# A nanobody against a Pseudomonas transcriptional regulator

The starting design is a nanobody that lays its CDR3 loop against the helices of a Pseudomonas transcriptional regulator, or possibly one domain of that protein. All structures and binding effects here are computational predictions, with no experimental measurements behind them.

Target sequence: MSMAMTSQQQVEYLIGQVNALVGQIKLAKNSKGELGRIQAAEQLGHLRGYLTSLEHGGLILQQDGGRLHAALDRYAHFLKGHA

Starting nanobody: QVQLQESGGGLVQAGGSLRLSCAASGGTLSRYNVAWFRQAPGKAREFAAGINAGDGDTDYEDSVKGRFTISRDNAKNTMYLQMNSLKPEDTAVYYCAANSKLPFDLLGIPSAYKYWGKGTQVTVSS

Predicted structure:
């Protein structure tokens, strides 16, 4: 379908959203606002699901997927400790 | 869209040195996270070295630390990999890769890179 993303576009979307998440976490840390923290945590969960879907579809190598999960886990720890 | 071309590969004896070049066109290389990856026959592509777009911090795979040095010449829009004390296990096709700004954590992940060169063969004989 003309609106469907290609394999490459899906991976690019994930990477772009991870970069944006890092920015969201920094903003939540600086503002100390509960809403910003909640929004970053929700986006983090969304991106874990998106990554898992790409892994199941074979669009990301298992080794790379593991490294991306580890990065998201580090961001989760940082977000939890940002206060 | 940035295009990348590697050069400088070849045959070298163990203990020798090579310098790989990655010339960029169609974009300014200093705006990109750039990295060298290598792939030995029958193995997965692995990170060797990278430079972060923002502050220019570098990172290296443990097996090449102290032997390889990544650098960038902005005037020539070219990235380099200086490889010293080469070992037979360094034999691989070396690829340069680039993407727009990435978190430093992702520097070593091949799937994070959009633009790739065609590769240059490095062969280290005993």
């Amino acid at each position: 379908m003309s609106m469907a993303m290609t394999s490459q576009q899906q991976v690019e979307y994930l990477i772009g959203q991870v970069n944006a998440l890092v920015g969201q976490i920094k903003l939540a840390k600086n503002s100390k606002g509960e809403l910003g923290r909640i929004q970053a945590a929700e986006q983090l969960g969304h991106l874990r699901g998106y990554l898992t879907s790409l892994e199941h579809g074979g669009l990301i190598l298992q080794q790379d997927g593991g490294r991306l999960h580890a990065a998201l886990d580090r961001y989760a720890h940082f977000l939890k400790g940002h206060a | 869209q940035v295009q990348l071309q590697e050069s400088g590969g070849g045959l070298v004896q163990a203990g020798g040195s090579l310098r790989l070049s990655c010339a960029a066109s169609g974009g300014t290389l200093s705006r990109y996270n750039v990295a060298w990856f290598r792939q030995a026959p029958g193995k997965a592509r692995e990170f060797a070295a990278g430079i972060n777009a923002g502050d220019g911090d570098t990172d290296y795979e443990d097996s090449v630390k102290g032997r390889f040095t990544i650098s960038r010449d902005n005037a020539k829009n070219t990235m380099y990999l200086q490889m010293n004390s080469l070992k037979p296990e360094d034999t691989a096709v070396y690829y340069c890769a680039a993407n727009s700004k990435l978190p430093f954590d992702l520097l070593g992940i091949p799937s994070a890179y959009k633009y790739w060169g065609k590769g240059t063969q490095v062969t280290v004989s005993s």

Numbering runs sequentially along each chain rather than following an antibody scheme. The binder's Pro103, Leu106, Ile109 and Ala112 rest on a largely hydrophobic target surface that includes Ile15, Val18, Val22 and Leu68. The binder's Asp105, Gly108 and Ser111 add polar links to target Arg74, Arg67 and Asp64, respectively.

Each mutant is compared with the template, the best design so far. Mutations are in the binder's CDR3 unless noted, and the residues they touch belong to the target.

## Met106, Ala109 and Tyr111

What happens with methionine in place of Leu106, alanine in place of Ile109 and tyrosine in place of Ser111? Leu106 packs against Ile15, Val18 and Leu68, Ile109 against Asp64, Arg67 and Leu68, and Ser111 hydrogen-bonds to Asp64.

Predicted binding is far weaker, and no reliable pose emerges. Alanine may leave a cavity, while tyrosine may crowd Asp64.

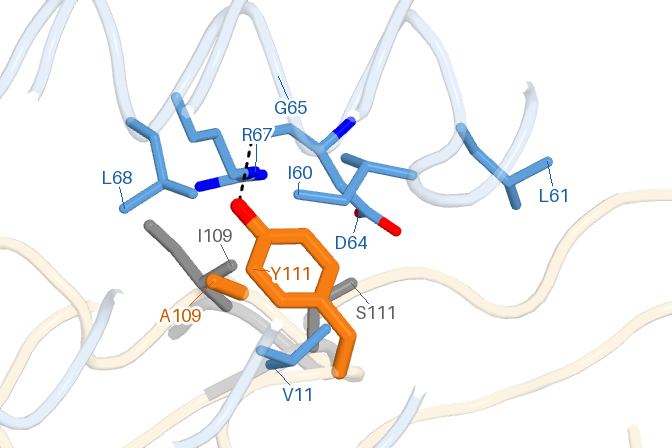
Tyr111 and Ala109 near target Asp64, Arg67 and Leu68, with old side chains gray, new ones orange and target residues blue. In every panel, a dashed line is a polar contact in that particular model; the discussion ignores those that don't recur across predictions.

## Gly99, Pro105 and Leu109

How does the loop take glycine in place of Asn99, proline in place of Asp105 and leucine in place of Ile109? Asn99 has no lasting contact, Asp105 pairs with Arg74 and leans on Tyr75, and Ile109 sits by Leu68.

The combination is computed to be strongly unfavorable, leaving the pose uncertain. Proline removes a charge and constrains the backbone, though any of these mutations could contribute.

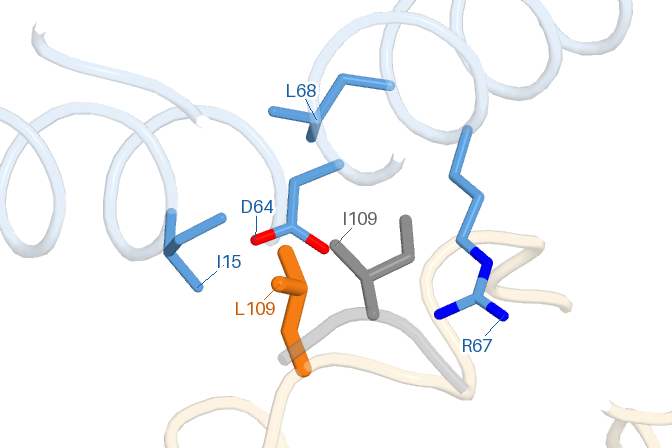
Leu109 beside target Ile15, Asp64, Arg67 and Leu68.

## Phe102, Trp106 and Leu108

What about phenylalanine in place of Leu102, tryptophan in place of Leu106 and leucine in place of Gly108? Leu102 grazes Ile15 and Asn19, Leu106 fills the hydrophobic patch, and Gly108 makes a backbone hydrogen bond to Arg67.

This mutant is inferior by the score and cannot be placed with confidence. The added bulk may exceed the available space.

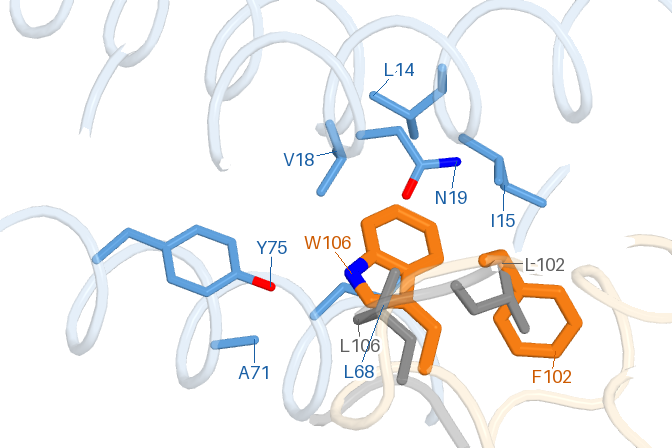
Trp106 and Phe102 with target Ile15, Val18, Asn19 and Leu68.

## Ile102, Lys105 and Val109

What follows from isoleucine in place of Leu102, lysine in place of Asp105 and valine in place of Ile109? The originals brush Asn19, pair with Arg74 and pack against Leu68, respectively.

These mutations are expected to reduce affinity greatly, and no dependable pose remains. Repulsion between lysine and target Arg74 is a plausible cause.

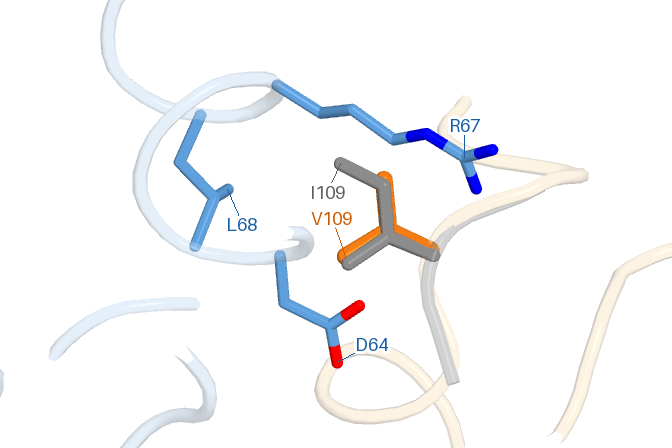
Val109, overlaid on the template's pose, near target Asp64, Arg67 and Leu68.

## Met106

What does methionine in place of Leu106 do alone? The leucine nestles among Ile15, Val18 and Leu68.

Predicted binding is much weaker, with no convincing pose. Both residues are hydrophobic, so leucine's compact, branched shape probably matters. This mutation could by itself explain the first mutant's result.

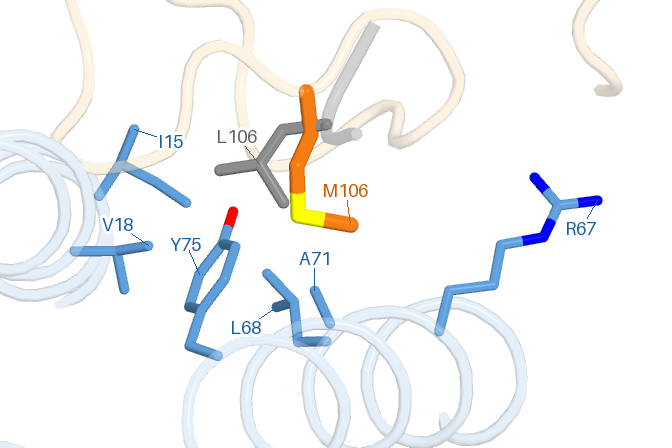
Met106, overlaid on the template's pose, among target Ile15, Val18 and Leu68.

## Pro102, Asn105 and Thr114

How do proline in place of Leu102, asparagine in place of Asp105 and threonine in place of Lys114 fare? Leu102 and Lys114 only skim the target, the latter at Glu12, while Asp105 holds Arg74.

By the score, the mutant is far inferior, and its placement is unresolved. Neutral asparagine cannot form the salt bridge, and proline may distort the loop.

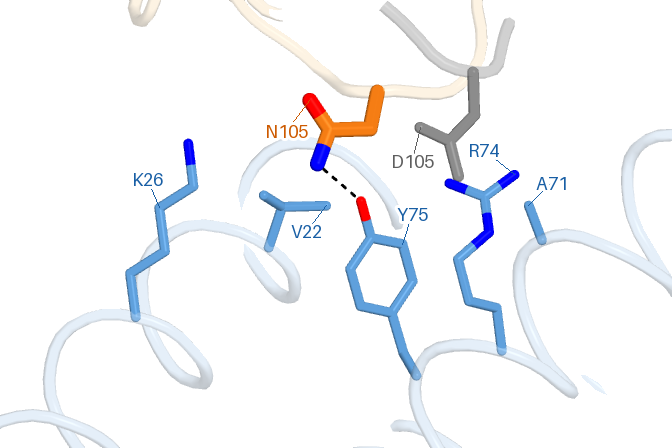
Asn105 near target Ala71, Arg74 and Tyr75.

## Glu105, Val110 and Gly111

What comes of glutamate in place of Asp105, valine in place of Pro110 and glycine in place of Ser111? Asp105 contacts Arg74 and Tyr75, Pro110 hardly reaches Asp64 and Arg67, and Ser111 bonds to Asp64 through backbone and side chain.

The set is expected to enhance affinity greatly and becomes the template. Glu105 packs against Ala71 and Tyr75 and hydrogen-bonds to the latter. Val110 meets Leu61, and both it and Gly111 make backbone hydrogen bonds to Asp64. The binder's framework residues Arg45 and Phe47 now engage Gln63 and Arg67, although Leu106 loses its packing with Ile15 and Leu68.

Replacing proline frees a backbone NH, and glutamate reaches farther than aspartate. Both may help, but their effects are not separated.

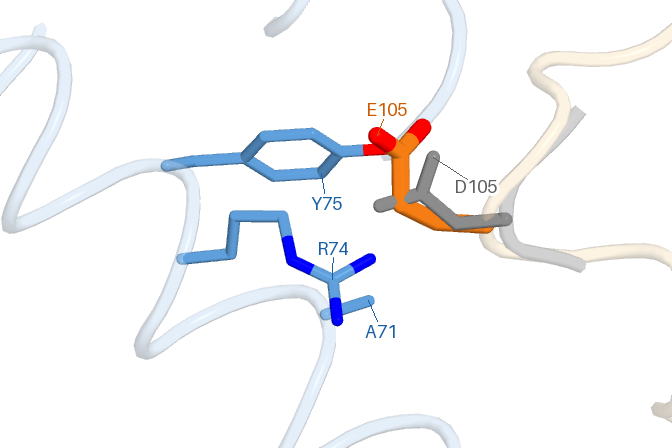
Glu105 with target Ala71, Arg74 and Tyr75.

## Gln108, Lys109 and Leu110

What of glutamine in place of Gly108, lysine in place of Ile109 and leucine in place of Val110? This stretch bonds through its backbone to Arg67 and Asp64 and covers Leu61 and Leu68.

The change is computed to be highly unfavorable, and no trustworthy pose is found. Lysine would bring positive charge near Arg67, and the turn may need glycine's flexibility.

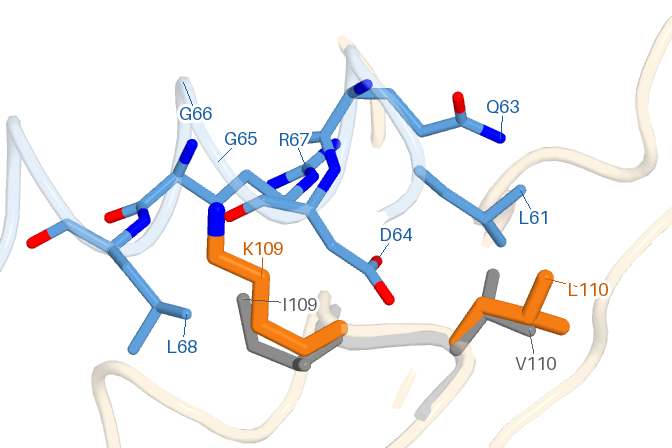
Lys109 and Leu110, overlaid on the template's pose, near target Leu61, Asp64, Arg67 and Leu68.

## Tyr112

What is the effect of tyrosine in place of Ala112? In this template, the alanine only brushes Ile15.

Predicted binding is far weaker. Tyrosine does pack against Ile15, but Pro103 loses Val22 and Glu105 loses Ala71, suggesting that the ring shifts the loop out of position.

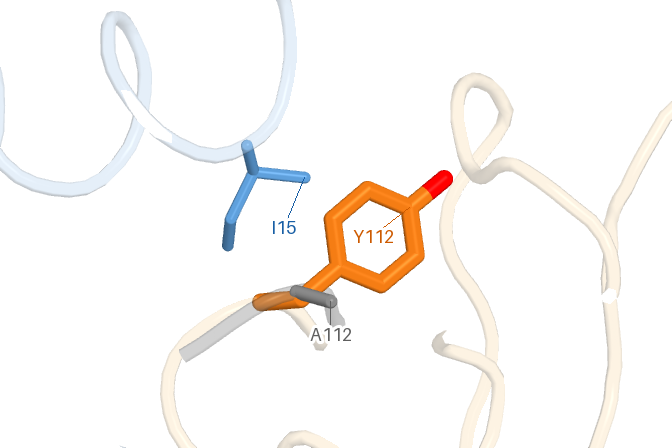
Tyr112 beside target Ile15.

## Asn110

How does asparagine in place of Val110 compare? Valine lies against Leu61 and bonds to Asp64 through its backbone.

Predicted binding is essentially unchanged, so valine stays. Asparagine keeps both interactions, which suggests that the backbone matters more here than a hydrophobic side chain.

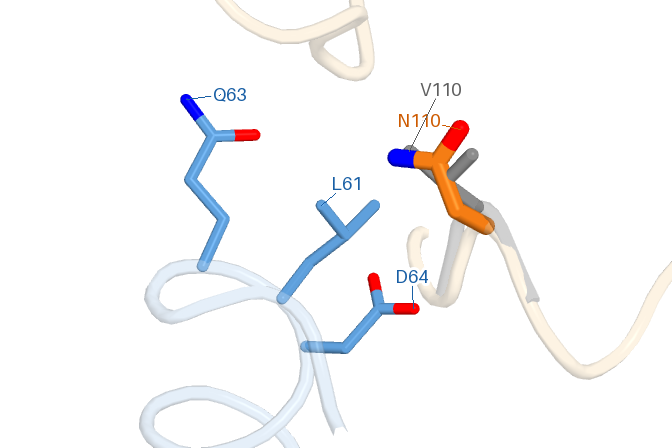
Asn110 with target Leu61, Gln63 and Asp64.

## Thr99

What does threonine in place of Asn99 bring? The asparagine has no persistent contact with the target.

The mutation is computed to be favorable and joins the template. Threonine makes no steady contact either, so the contacts do not explain the gain.

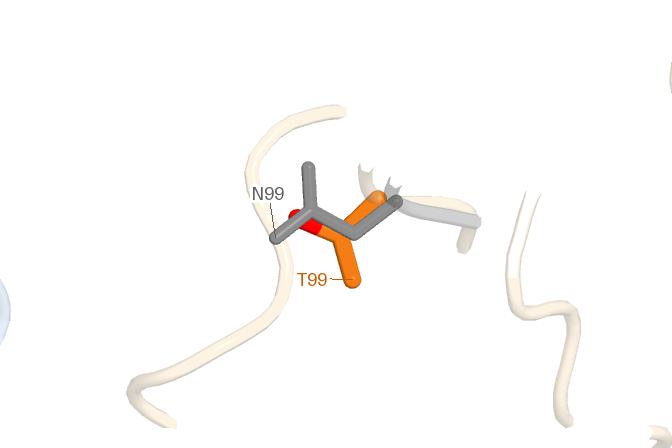
Thr99, with no target residue close enough to draw.

## Gly101, Tyr104 and Val109

What results from glycine in place of Lys101, tyrosine in place of Phe104 and valine in place of Ile109? Lys101 grazes Asn19, Phe104 has no stable partner, and Ile109 contacts Asp64, Arg67 and Leu68.

Together they are expected to reduce affinity. Gly101 gains a backbone hydrogen bond to Asn19 and Leu106 regains Leu68, but Val109 does not reach Leu68. Tyr104 finds no partner. The template's links from Glu105 to Arg74, Gly111 to Gln8 and Leu102 to Asn19 also disappear, perhaps outweighing the gains.

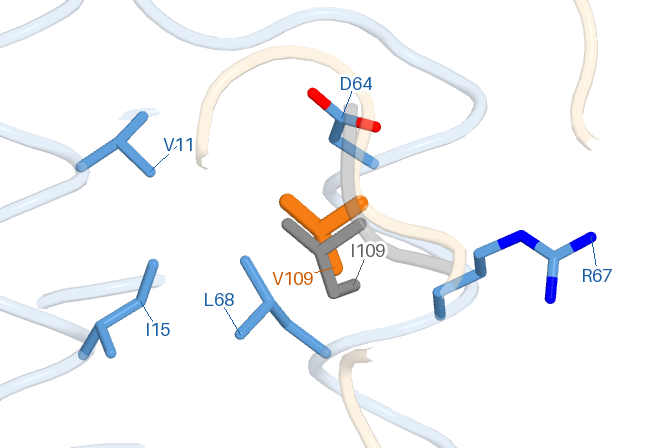
Val109 near target Ile15, Asp64, Arg67 and Leu68.

## Gly53, Asn103 and Val109

What happens with glycine in place of Ala53 in CDR2, asparagine in place of Pro103 and valine in place of Ile109? Ala53 has no steady contact, Pro103 rests on Asn19 and Val22, and Ile109 on Asp64, Arg67 and Leu68.

Predicted binding is stronger, and this mutant becomes the template. Asn103 keeps proline's packing and adds hydrogen bonds to Asn19's side chain and backbone. Val109 retains isoleucine's partners and adds Ile15, while Gly53 makes no lasting contact. Glu105 gains a salt bridge to Lys26 and Lys101 a backbone bond to Asn19, though Leu102's packing and Gly111's bond to Gln8 are lost.

The polar network around Asn19 is a likely contributor. Valine also appears in mutants with weaker predicted binding, so its own effect is unclear.

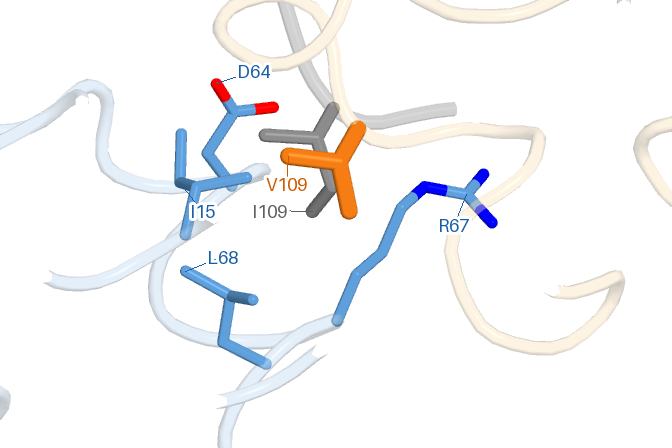
Val109 among target Ile15, Asp64, Arg67 and Leu68.

## Phe102

What does phenylalanine in place of Leu102 do alone? Leucine now makes only glancing contact with Asn19.

The mutation is computed to be about neutral, and leucine stays. The ring likewise just skims Asn19, so this position seems peripheral. Lys101 loses its bond to Asn19 and Leu106 its packing with Val18 and Leu68, yet the outcome does not reflect these losses.

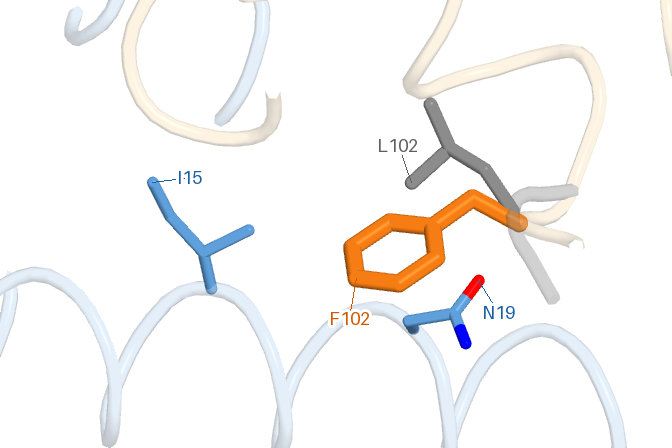
Phe102 near target Ile15 and Asn19.

## Gln104, Met105 and Pro106

How do glutamine in place of Phe104, methionine in place of Glu105 and proline in place of Leu106 fare? Phe104 grazes Lys26, Glu105 engages Val22, Lys26 and Tyr75, and Leu106 contacts Val18, Asn19 and Leu68.

The mutant is markedly inferior by the score. Met105 moves onto Leu14, Ile15, Val18 and Leu68, Pro106 keeps only Leu68, and Gln104 settles against Asn19 and Val22. The loop appears to slip, giving up the salt bridge and hydrogen bonds from Lys101 and Asn103 to Asn19.

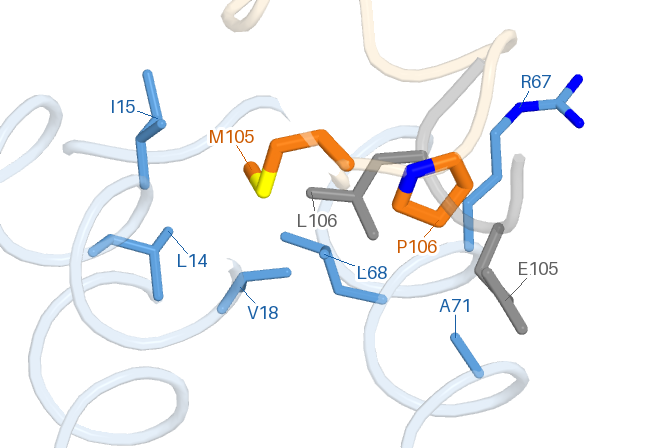
Met105 and Pro106 near target Leu14, Ile15, Val18 and Leu68, with the old binder overlaid on the new pose.

## Tyr105, Ile106 and Ile109

What about tyrosine in place of Glu105, isoleucine in place of Leu106 and isoleucine in place of Val109? Glu105 bonds to Lys26 and Tyr75, while Leu106 and Val109 both meet Leu68.

Predicted binding is weaker. Tyr105 lies along Val22, Gly23 and Lys26 with a backbone bond to Asn19, Ile106 trades Leu68 for Val22, and Ile109 keeps valine's contacts. Phe104 gains packing with Ile15 and Asn19, but that probably cannot offset the lost salt bridge and the hydrogen bonds to Asn19 lost by Lys101 and Asn103.

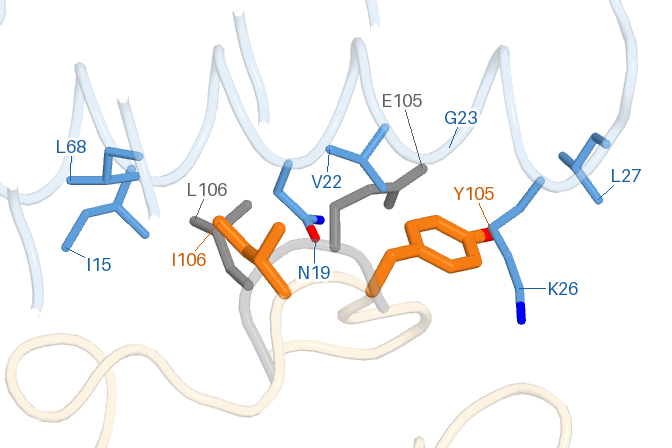
Tyr105 and Ile106 near target Asn19, Val22, Gly23 and Lys26, with the old binder overlaid on the new pose.

## Ile105, Ser106 and His111

What follows from isoleucine in place of Glu105, serine in place of Leu106 and histidine in place of Gly111? The originals pair with Lys26, cover Val18 and Leu68, and bond through the backbone to Asp64, respectively.

A large reduction in affinity is expected, and no credible pose remains. Removing both the charge and the hydrophobic anchor is a likely reason, and histidine may add crowding.

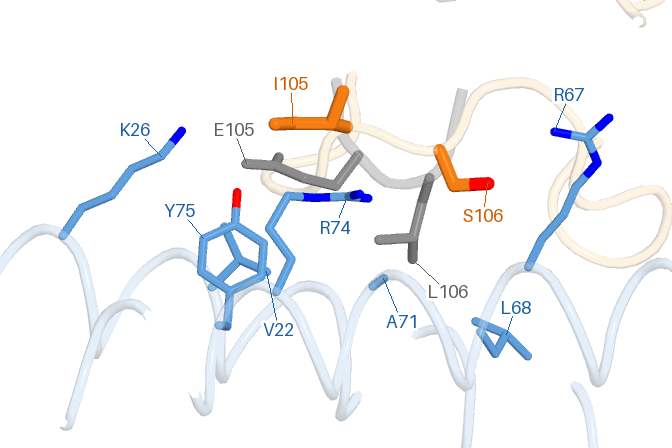
Ile105 and Ser106 near target Val22, Lys26, Leu68 and Tyr75.

## The resulting design

The best design overall carries Gly53, Thr99, Asn103, Glu105, Val109, Val110 and Gly111. Its predicted binding is far stronger than the starting design's, and its interface is modelled with confidence.

Final nanobody: QVQLQESGGGLVQAGGSLRLSCAASGGTLSRYNVAWFRQAPGKAREFAAGINGGDGDTDYEDSVKGRFTISRDNAKNTMYLQMNSLKPEDTAVYYCAATSKLNFELLGVVGAYKYWGKGTQVTVSS

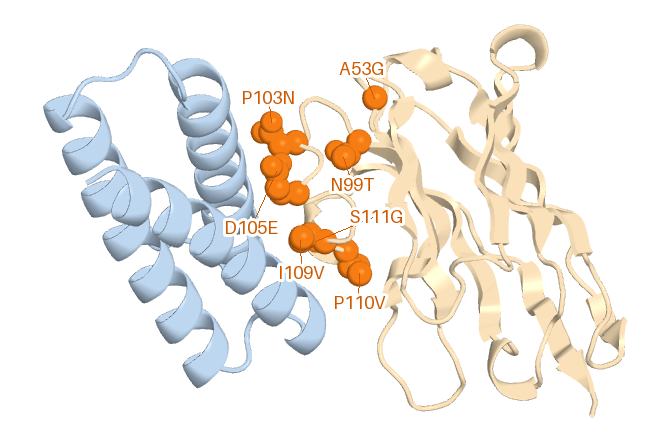
The final complex, with the target pale blue, the binder pale orange and side chains that differ from the start as orange spheres.

## What this target wants from a binder

The predictions favor a hydrophobic center with polar links on either side. Leucine at binder position 106 and valine or isoleucine at 109 cover target Ile15, Val18 and Leu68. On one side, binder Asn103 hydrogen-bonds to target Asn19, and binder Glu105 reaches target Lys26 and Tyr75. On the other, the binder's Gly108, Val110 and Gly111 offer backbone bonds to target Arg67 and Asp64. The framework adds support, with binder Arg45 meeting target Gln63, and binder Phe47 and Glu61 meeting target Arg67.

The predictions also favor threonine at binder position 99 and tolerate phenylalanine at 102 or asparagine at 110. They argue directly against methionine at 106 and tyrosine at 112. On the less certain evidence of combined mutations, they favor keeping the negative charge at 105 and avoiding bulky side chains at 108 and 111.